# Nanobody substitutions at the surface of Immunity protein 35

The target is Immunity protein 35 from Streptosporangiaceae.

Target sequence: MPSAFTQQRLAHLESLAAELPERGLVGRMLGGDDPVLWVWHPGSGRQTIVFATPAKDGWLFLWSPAGQESADDPGHVADSVGKLLGTNP

Starting nanobody, numbered sequentially along its chain: EVQLVESGGGLVQPGGSLTLSCAASGFTFPPSLMAWYRQAPGKKRELVAGVLLDGSTFYMDSVKGRFTISRDNAKNSVYLQMNSLRAEDTAVYYCAAAYSGLSPEDYWGQGTLVTVSS

A model of the two together, with the target as the first chain:
């Protein structure tokens, strides 16, 4: 069964995905009705998975290892993900 | 030729455990993503869990805390440890693989059936 929030989750992830190309990142939607966003940096080869989840006052993006930010500013989230993936360990 | 072969499915009681295995062959380089999907009767195939080349894992909410995915790049294998199984976990489980870039999940196994029933 699709999640009760399928359309909202997709919309948030699409908004983030739209911010990725200008930051040199590539994203691909996975999971169909319960989507996640697979993000990678072509230069470094580093990757992460971004989830969108409902919270009390809106939506959050979550990503490994410890990323958590409001979905209200997808550009800022794309900056944060880009910093994570573009830096060497 | 690329092949993904699942094994380990079977009949199990609620609360039980199973380990699924997926043997991959024919890849020139390890896939960037390996994942498990499942399809219950009459439903769309859904993502369950995945593991990236660097070992990072992710899980859908329905299985988080109960399932553990792992990969062995030397053996080109991925495993799904399923604990605390519920009737709603009954499905055919498919192993999938993808390279990063423009390639979608183009590689699927034939599936292995997991039935969780009293």
């Amino acid at each position: 069964m699709p999640s009760a929030f399928t359309q909202q989750r997709l919309a948030h992830l699409e908004s983030l995905a739209a911010e990725l190309p200008e930051r040199g990142l590539v994203g691909r939607m996975l999971g169909g009705d319960d989507p996640v966003l697979w993000v990678w940096h072509p230069g470094s080869g580093r990757q992460t998975i971004v989830f969108a989840t409902p919270a009390k006052d809106g939506w959050l993006f979550l990503w490994s290892p410890a990323g958590q930010e409001s979905a209200d500013d997808p550009g800022h989230v794309a900056d944060s993900v880009g910093k994570l993936l573009g830096t060497n360990p | 030729e690329v092949q993904l072969v699942e094994s380990g499915g079977g009949l199990v009681q609620p609360g039980g455990s199973l380990t699924l295995s997926c043997a991959a062959s024919g890849f020139t380089f390890p896939p960037s993503l390996m994942a498990w999907y499942r399809q219950a009767p009459g439903k769309k195939r859904e993502l369950v869990a995945g593991v990236l080349l660097d070992g990072s894992t992710f899980y859908m909410d329905s299985v988080k805390g109960r399932f553990t995915i792992s990969r062995d790049n030397a053996k080109n294998s991925v495993y799904l440890q399923m604990n605390s199984l519920r009737a709603e976990d009954t499905a055919v489980y498919y192993c999938a693989a993808a390279y990063s870039g423009l390639s979608p999940e183009d590689y699927w196994g034939q599936g292995t059936l997991v039935t969780v029933s009293s």

All structures and binding effects here are computed predictions, and experiments might show something different.

## CDR1 and CDR3 around target Trp38

The nanobody variant Ser32Leu/Leu33Glu/Ser100Trp is predicted to be strongly deleterious. In the starting design, all three original residues lie against target Trp38, and Ser100 also meets target Trp40. The variant has no reliable placement on the target. Crowding or a charge beside the aromatic ring could be responsible, but the effects cannot be separated. The starting design remains the parent, the best design so far, on which the next variant is built.

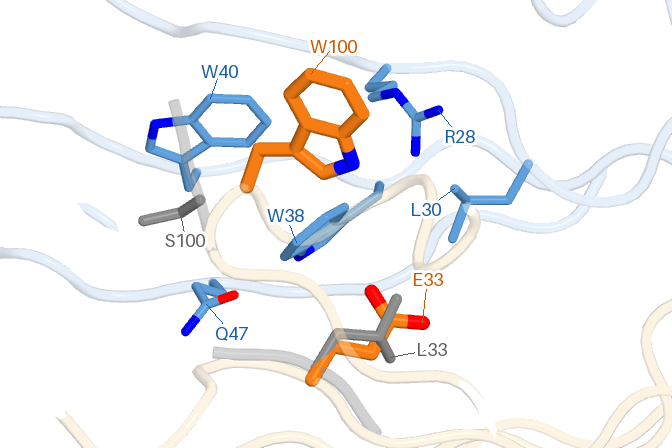
Ser100Trp and Leu33Glu are overlaid on the parent's pose near target Trp38 and Trp40, with old side chains gray, new ones orange and target residues blue. Throughout, dashed lines are the polar contacts of just the one model drawn; only those that persist from model to model count as bonds in the text.

With Ala98Ile/Gly101Phe, the modelled interface deteriorates. The parent's Ala98 rests on target Trp38, while its Gly101 grazes target Trp40. The variant's binding position is uncertain, perhaps because CDR3 cannot accommodate both larger side chains.

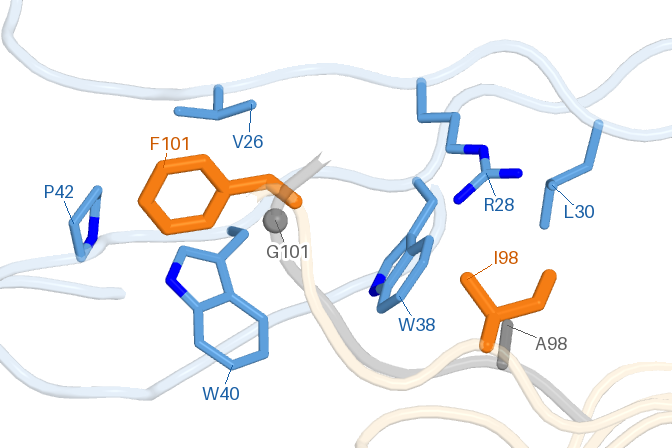
Ala98Ile and Gly101Phe are shown with target Arg28, Leu30, Trp38 and Trp40.

## CDR2 and CDR3 along the target's strands

Leu52Thr/Ser100Trp is far less likely to bind, by the model. Leu52 in CDR2 normally spans target Trp38, Gln47, Thr48 and Ile49, and no convincing complex forms after the change. Threonine offers less nonpolar surface, and the new tryptophan may crowd target Trp38 and Trp40.

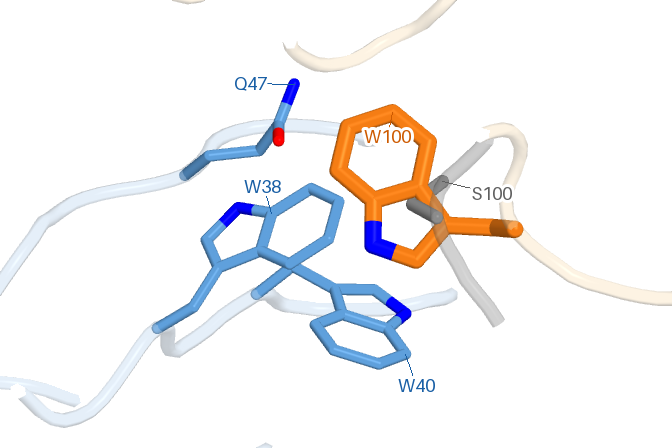
Ser100Trp is superimposed on the parent's pose beside target Trp38, Trp40 and Gln47.

For Ser56Phe/Ser100Arg/Pro104Glu, the predicted effect is positive. Binder position 56, previously without a stable partner, now meets target Ile49 and Ser64. Arg100 retains the packing on target Trp38 and Trp40 and reaches target Gly45, hydrogen bonding to its backbone. Glu104 gives up proline's faint contact with target Arg28. No single substitution can take the credit, and all three pass into the new parent.

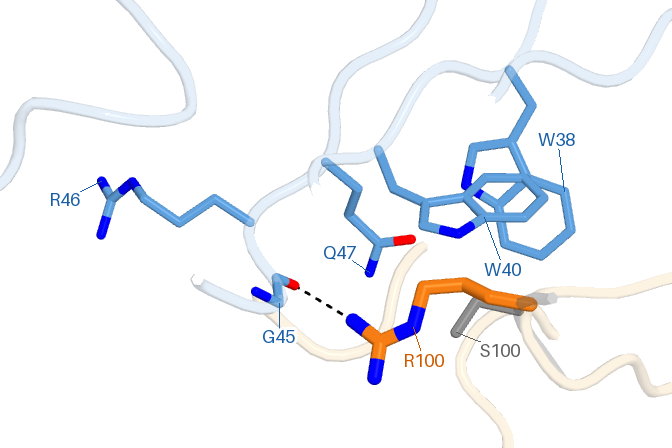
Ser100Arg is shown with target Trp38, Trp40 and Gly45.

## CDR1 side chains

Leu33Val makes the modelled interface deteriorate sharply. In this parent, Leu33 touches target Leu30 and Trp38, whereas the valine variant cannot be placed with confidence. Valine is also hydrophobic, so leucine's reach and shape probably matter.

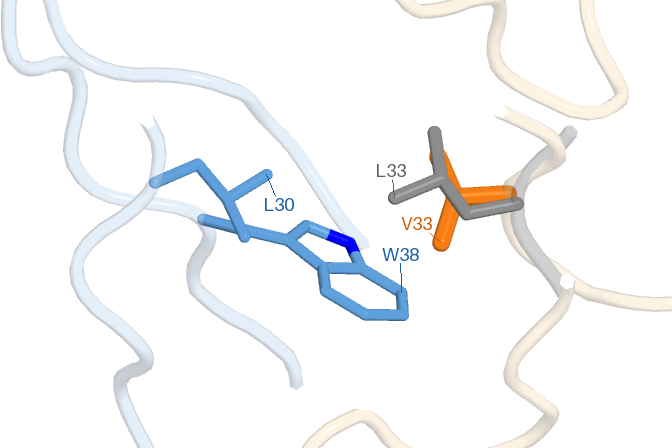
Leu33Val appears beside target Leu30 and Trp38.

Next door, Ser32Met has a strongly negative predicted effect. Methionine keeps serine's contact with target Trp38 and its backbone hydrogen bond to target Gln47, and adds packing on that glutamine. However, binder Arg100 loses its contact with Trp38 and its hydrogen bond to target Gly45. The longer side chain may displace the neighbouring loop.

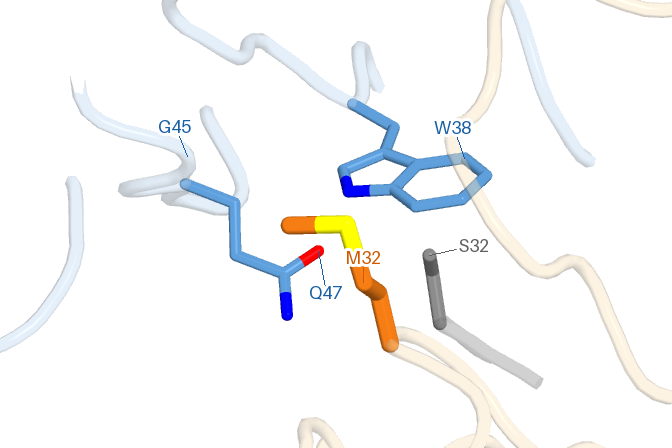
Ser32Met is drawn with target Trp38, Gly45 and Gln47.

## CDR3 near target Arg28 and Trp40

Asp106Glu is predicted to be deleterious. Either acid forms a salt bridge with target Arg28, but binder Leu52 loses contact with target Thr48 in the variant. Accommodating the extra methylene may shift the nanobody, even though the charge is conserved.

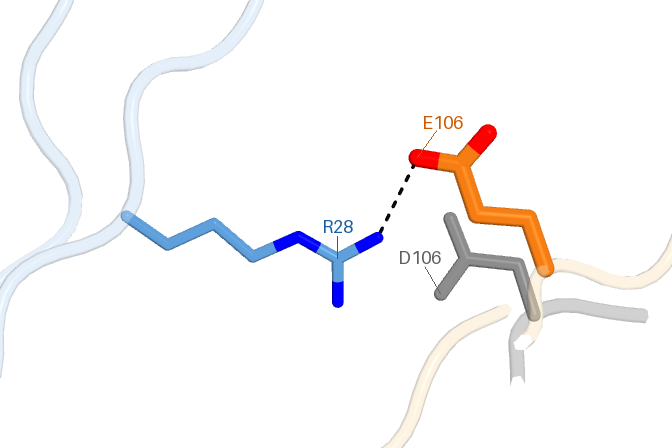
Asp106Glu is shown with target Arg28.

The modelled interface improves with Arg100Ser/Gly101Ser. Back as serine, binder residue 100 lets go of target Gly45, still lies against target Trp38 and Trp40, and forms a backbone hydrogen bond to Trp40. Residue 101 trades its backbone hydrogen bond to target Arg28 for a glancing contact with Trp40, and binder Leu102 settles onto target Val26. The loop as a whole may sit better. This variant becomes the parent.

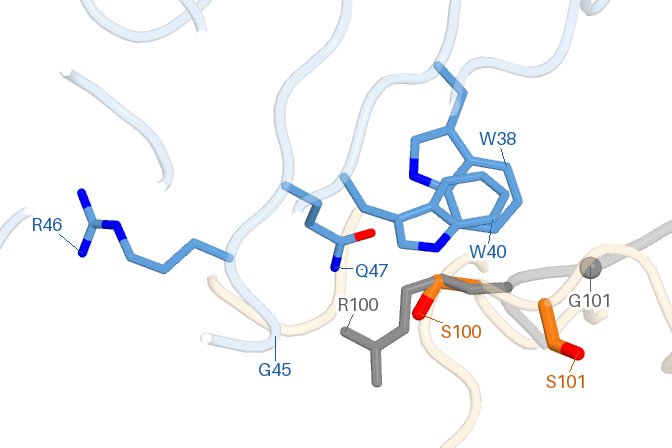
Arg100Ser and Gly101Ser appear with target Trp38, Trp40 and Gly45.

## Loop positions across the binding face

Phe56His/Asp106Tyr is much less likely to bind, by the model. It alters the ring facing target Ile49 and Ser64 and removes the acid paired with target Arg28, leaving no dependable binding geometry. Loss of the salt bridge is a plausible cause, though it is not tested alone.

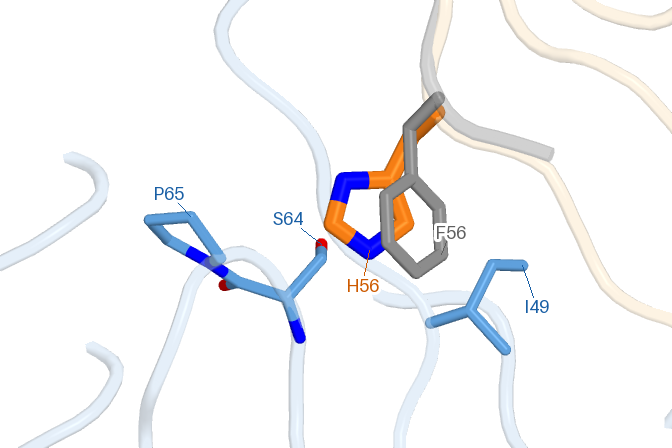
Phe56His is overlaid on the parent's pose near target Ile49, Ser64 and Pro65.

Tyr99Leu/Leu102Met is predicted to be highly deleterious. Binder position 99 loses its light touch on target Trp38, while Met102 extends from target Val26 to Trp40 and Pro42. Binder Leu33 and Ser101 also gain packing. Yet the backbone hydrogen bonds from binder Ser32 to target Gln47 and from binder Ser100 to Trp40 disappear, as does Ser100's contact with Trp38. The added packing apparently cannot make up for them.

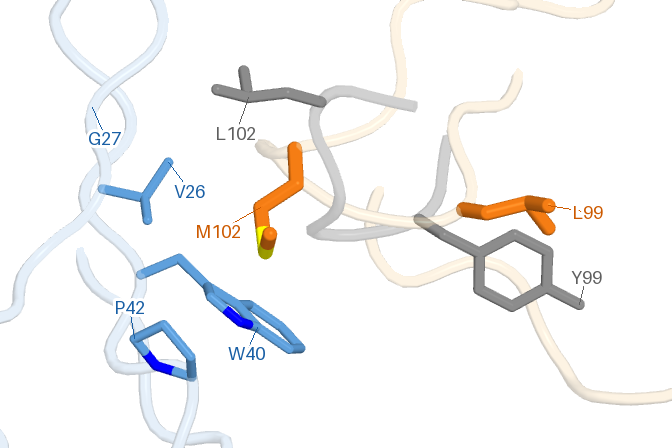
Tyr99Leu and Leu102Met are drawn with target Val26, Trp40 and Pro42.

The predicted effect of Phe56Arg/Leu102Pro is negative. Arg56 exchanges packing on target Ile49 and Ser64 for a hydrogen bond to the backbone of target Gln47, and Pro102 leaves target Val26. Elsewhere, binder Met60 gains target Val36, while binder Asp61 loses its backbone hydrogen bond to target Asp34. Losing the nonpolar contact with Val26 may contribute.

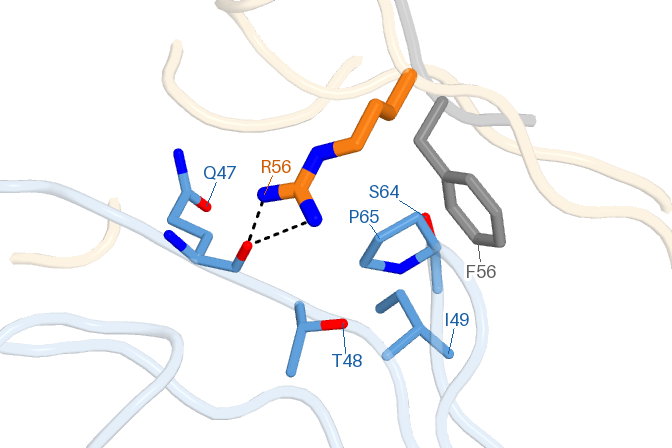
Phe56Arg is shown with target Gln47, Ile49 and Ser64.

With Leu33Trp/Tyr59Leu, the modelled interface deteriorates severely. The parent's Leu33 sits on target Trp38, whereas its Tyr59 has no lasting target contact. The variant finds no well-defined position. An oversized ring at 33 is a likely explanation, although replacing Tyr59 could disturb the nanobody itself.

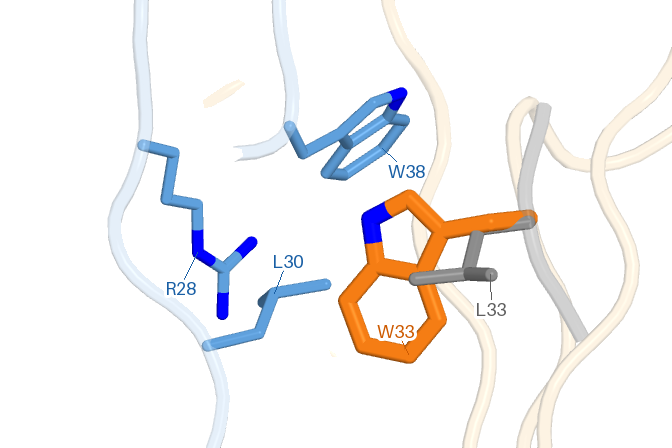
Leu33Trp is superimposed on the parent's pose beside target Arg28, Leu30 and Trp38.

Phe56Ser alone is predicted to be beneficial. Restoring serine removes the contacts with target Ile49 and Ser64, and binder Leu47 leaves target Gly31. Binder Met60 gains target Val36, while binder Asp61 loses both its backbone hydrogen bond to target Asp34 and its closeness to that like charge. Relief of this repulsion may outweigh the lost packing. The variant becomes the parent, showing that a substitution carried in with a favourable group need not be worth keeping.

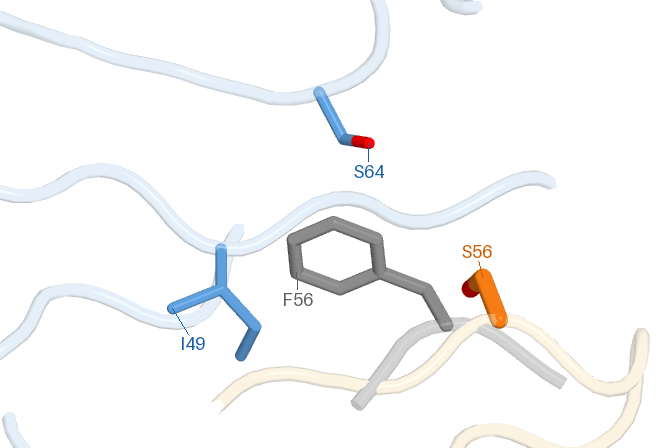
Phe56Ser appears with target Ile49 and Ser64.

## Around target Trp38, Trp40 and Gln47

Leu33Asn/Ser100Tyr/Ser101Tyr has a large negative predicted effect. A polar amide replaces the leucine on target Trp38, and bulky rings replace the serines near target Trp40. No trustworthy complex emerges, which could reflect lost hydrophobic contact, crowding or both.

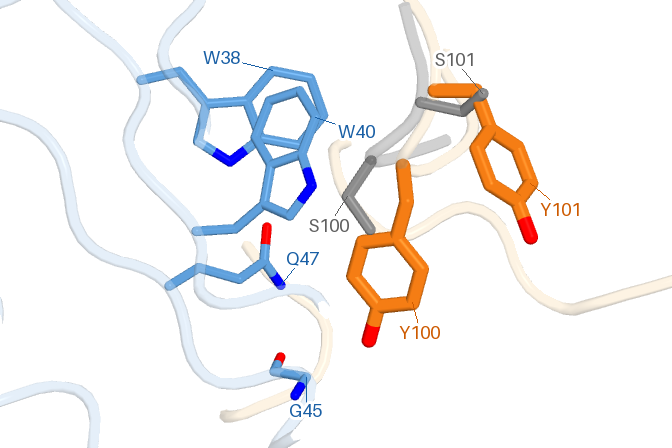
Ser100Tyr and Ser101Tyr are overlaid on the parent's pose near target Trp38 and Trp40.

Ser100Pro is less likely to bind than its parent, by the model. Proline preserves both the packing on target Trp38 and Trp40 and the backbone hydrogen bond to Trp40, so the contacts do not explain this result.

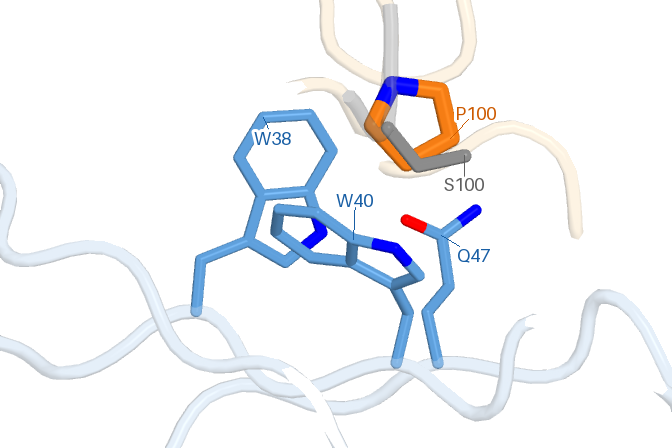
Ser100Pro is drawn with target Trp38, Trp40 and Gln47.

In CDR2, Leu52Ser is predicted to be strongly deleterious. Leucine lies along target Gln47, Thr48 and Ile49, and without it the nanobody has no reliable placement. Small, polar serine probably cannot cover this stretch of strand, a reading consistent with the earlier variant containing threonine here.

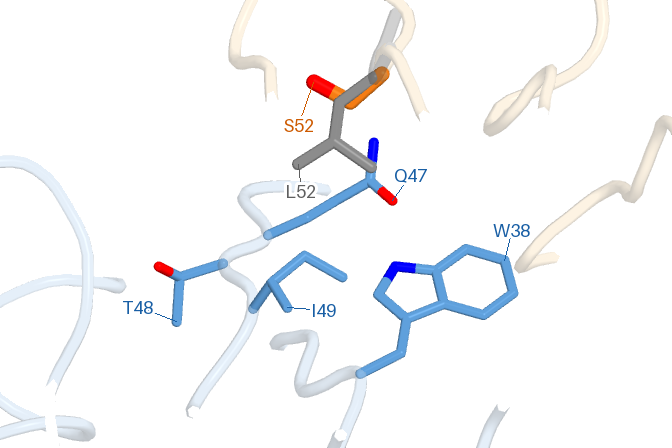
Leu52Ser is superimposed on the parent's pose beside target Gln47, Thr48 and Ile49.

Ala98Phe/Ser100Pro/Leu102Pro causes the modelled interface to deteriorate. Phe98 reaches target Leu30 as well as Trp38, binder Leu47 and Leu52 gain packing, and binder Tyr99 makes a backbone hydrogen bond to target Arg28. Against this, Pro102 leaves target Val26, and binder residues 32 and 100 lose their backbone hydrogen bonds to target Gln47 and Trp40. These losses seem to dominate, and the parent is retained.

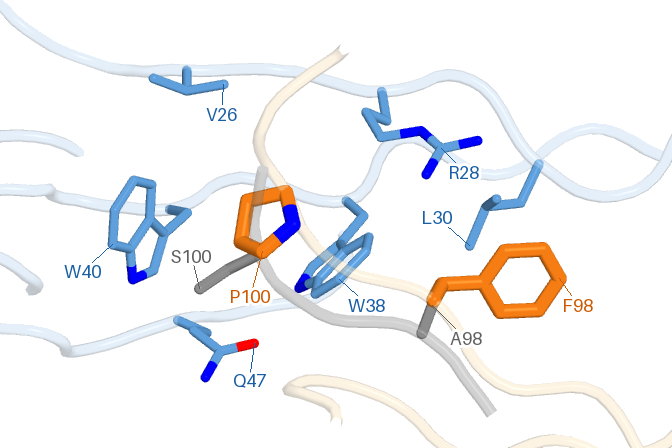
Ala98Phe and Ser100Pro are shown with target Leu30, Trp38 and Trp40.

## The whole interface

The best design overall is the parent established by Phe56Ser: EVQLVESGGGLVQPGGSLTLSCAASGFTFPPSLMAWYRQAPGKKRELVAGVLLDGSTFYMDSVKGRFTISRDNAKNSVYLQMNSLRAEDTAVYYCAAAYSSLSEEDYWGQGTLVTVSS

It differs from the start only by Gly101Ser/Pro104Glu, yet is far more likely to bind, by the model, and its interface is predicted with confidence. Neither substitution is tested alone, and neither residue is a main contact, so they may act through the conformation of CDR3.

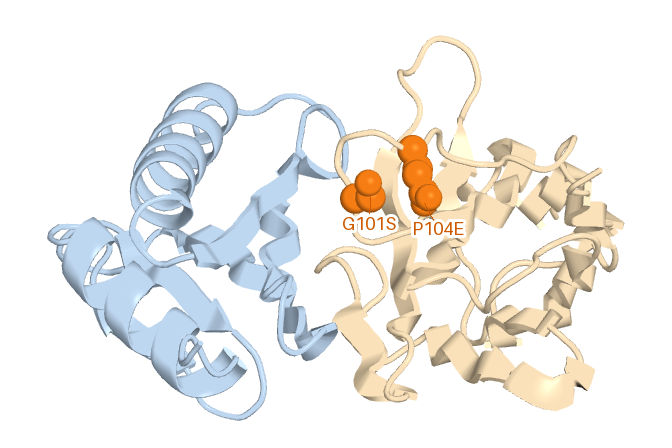
The final complex shows the target in pale blue and the binder in pale orange, with Gly101Ser and Pro104Glu as orange spheres.

The predictions favour a binder that surrounds target Trp38 with Leu33 and small side chains: Ser32, Ala98 and Ser100. Those serines also make backbone hydrogen bonds to target Gln47 and Trp40. Nonpolar binder residues cover the nearby strands, with Leu52 on target Gln47 to Ile49 and Leu102 on target Val26. Binder Phe58 and Met60, neither varied here, share target Phe51. Binder Asp106 supplies a short acid for target Arg28, and serine is preferred to phenylalanine at binder position 56.

The predictions disfavour replacing the binder's leucines at 33 or 52, lengthening its side chains at 32 or 106, and placing proline at 100. Combinations that put large aromatic rings at 98, 100 or 101 also fare poorly, as does extra packing that comes at the expense of the backbone hydrogen bonds from 32 and 100.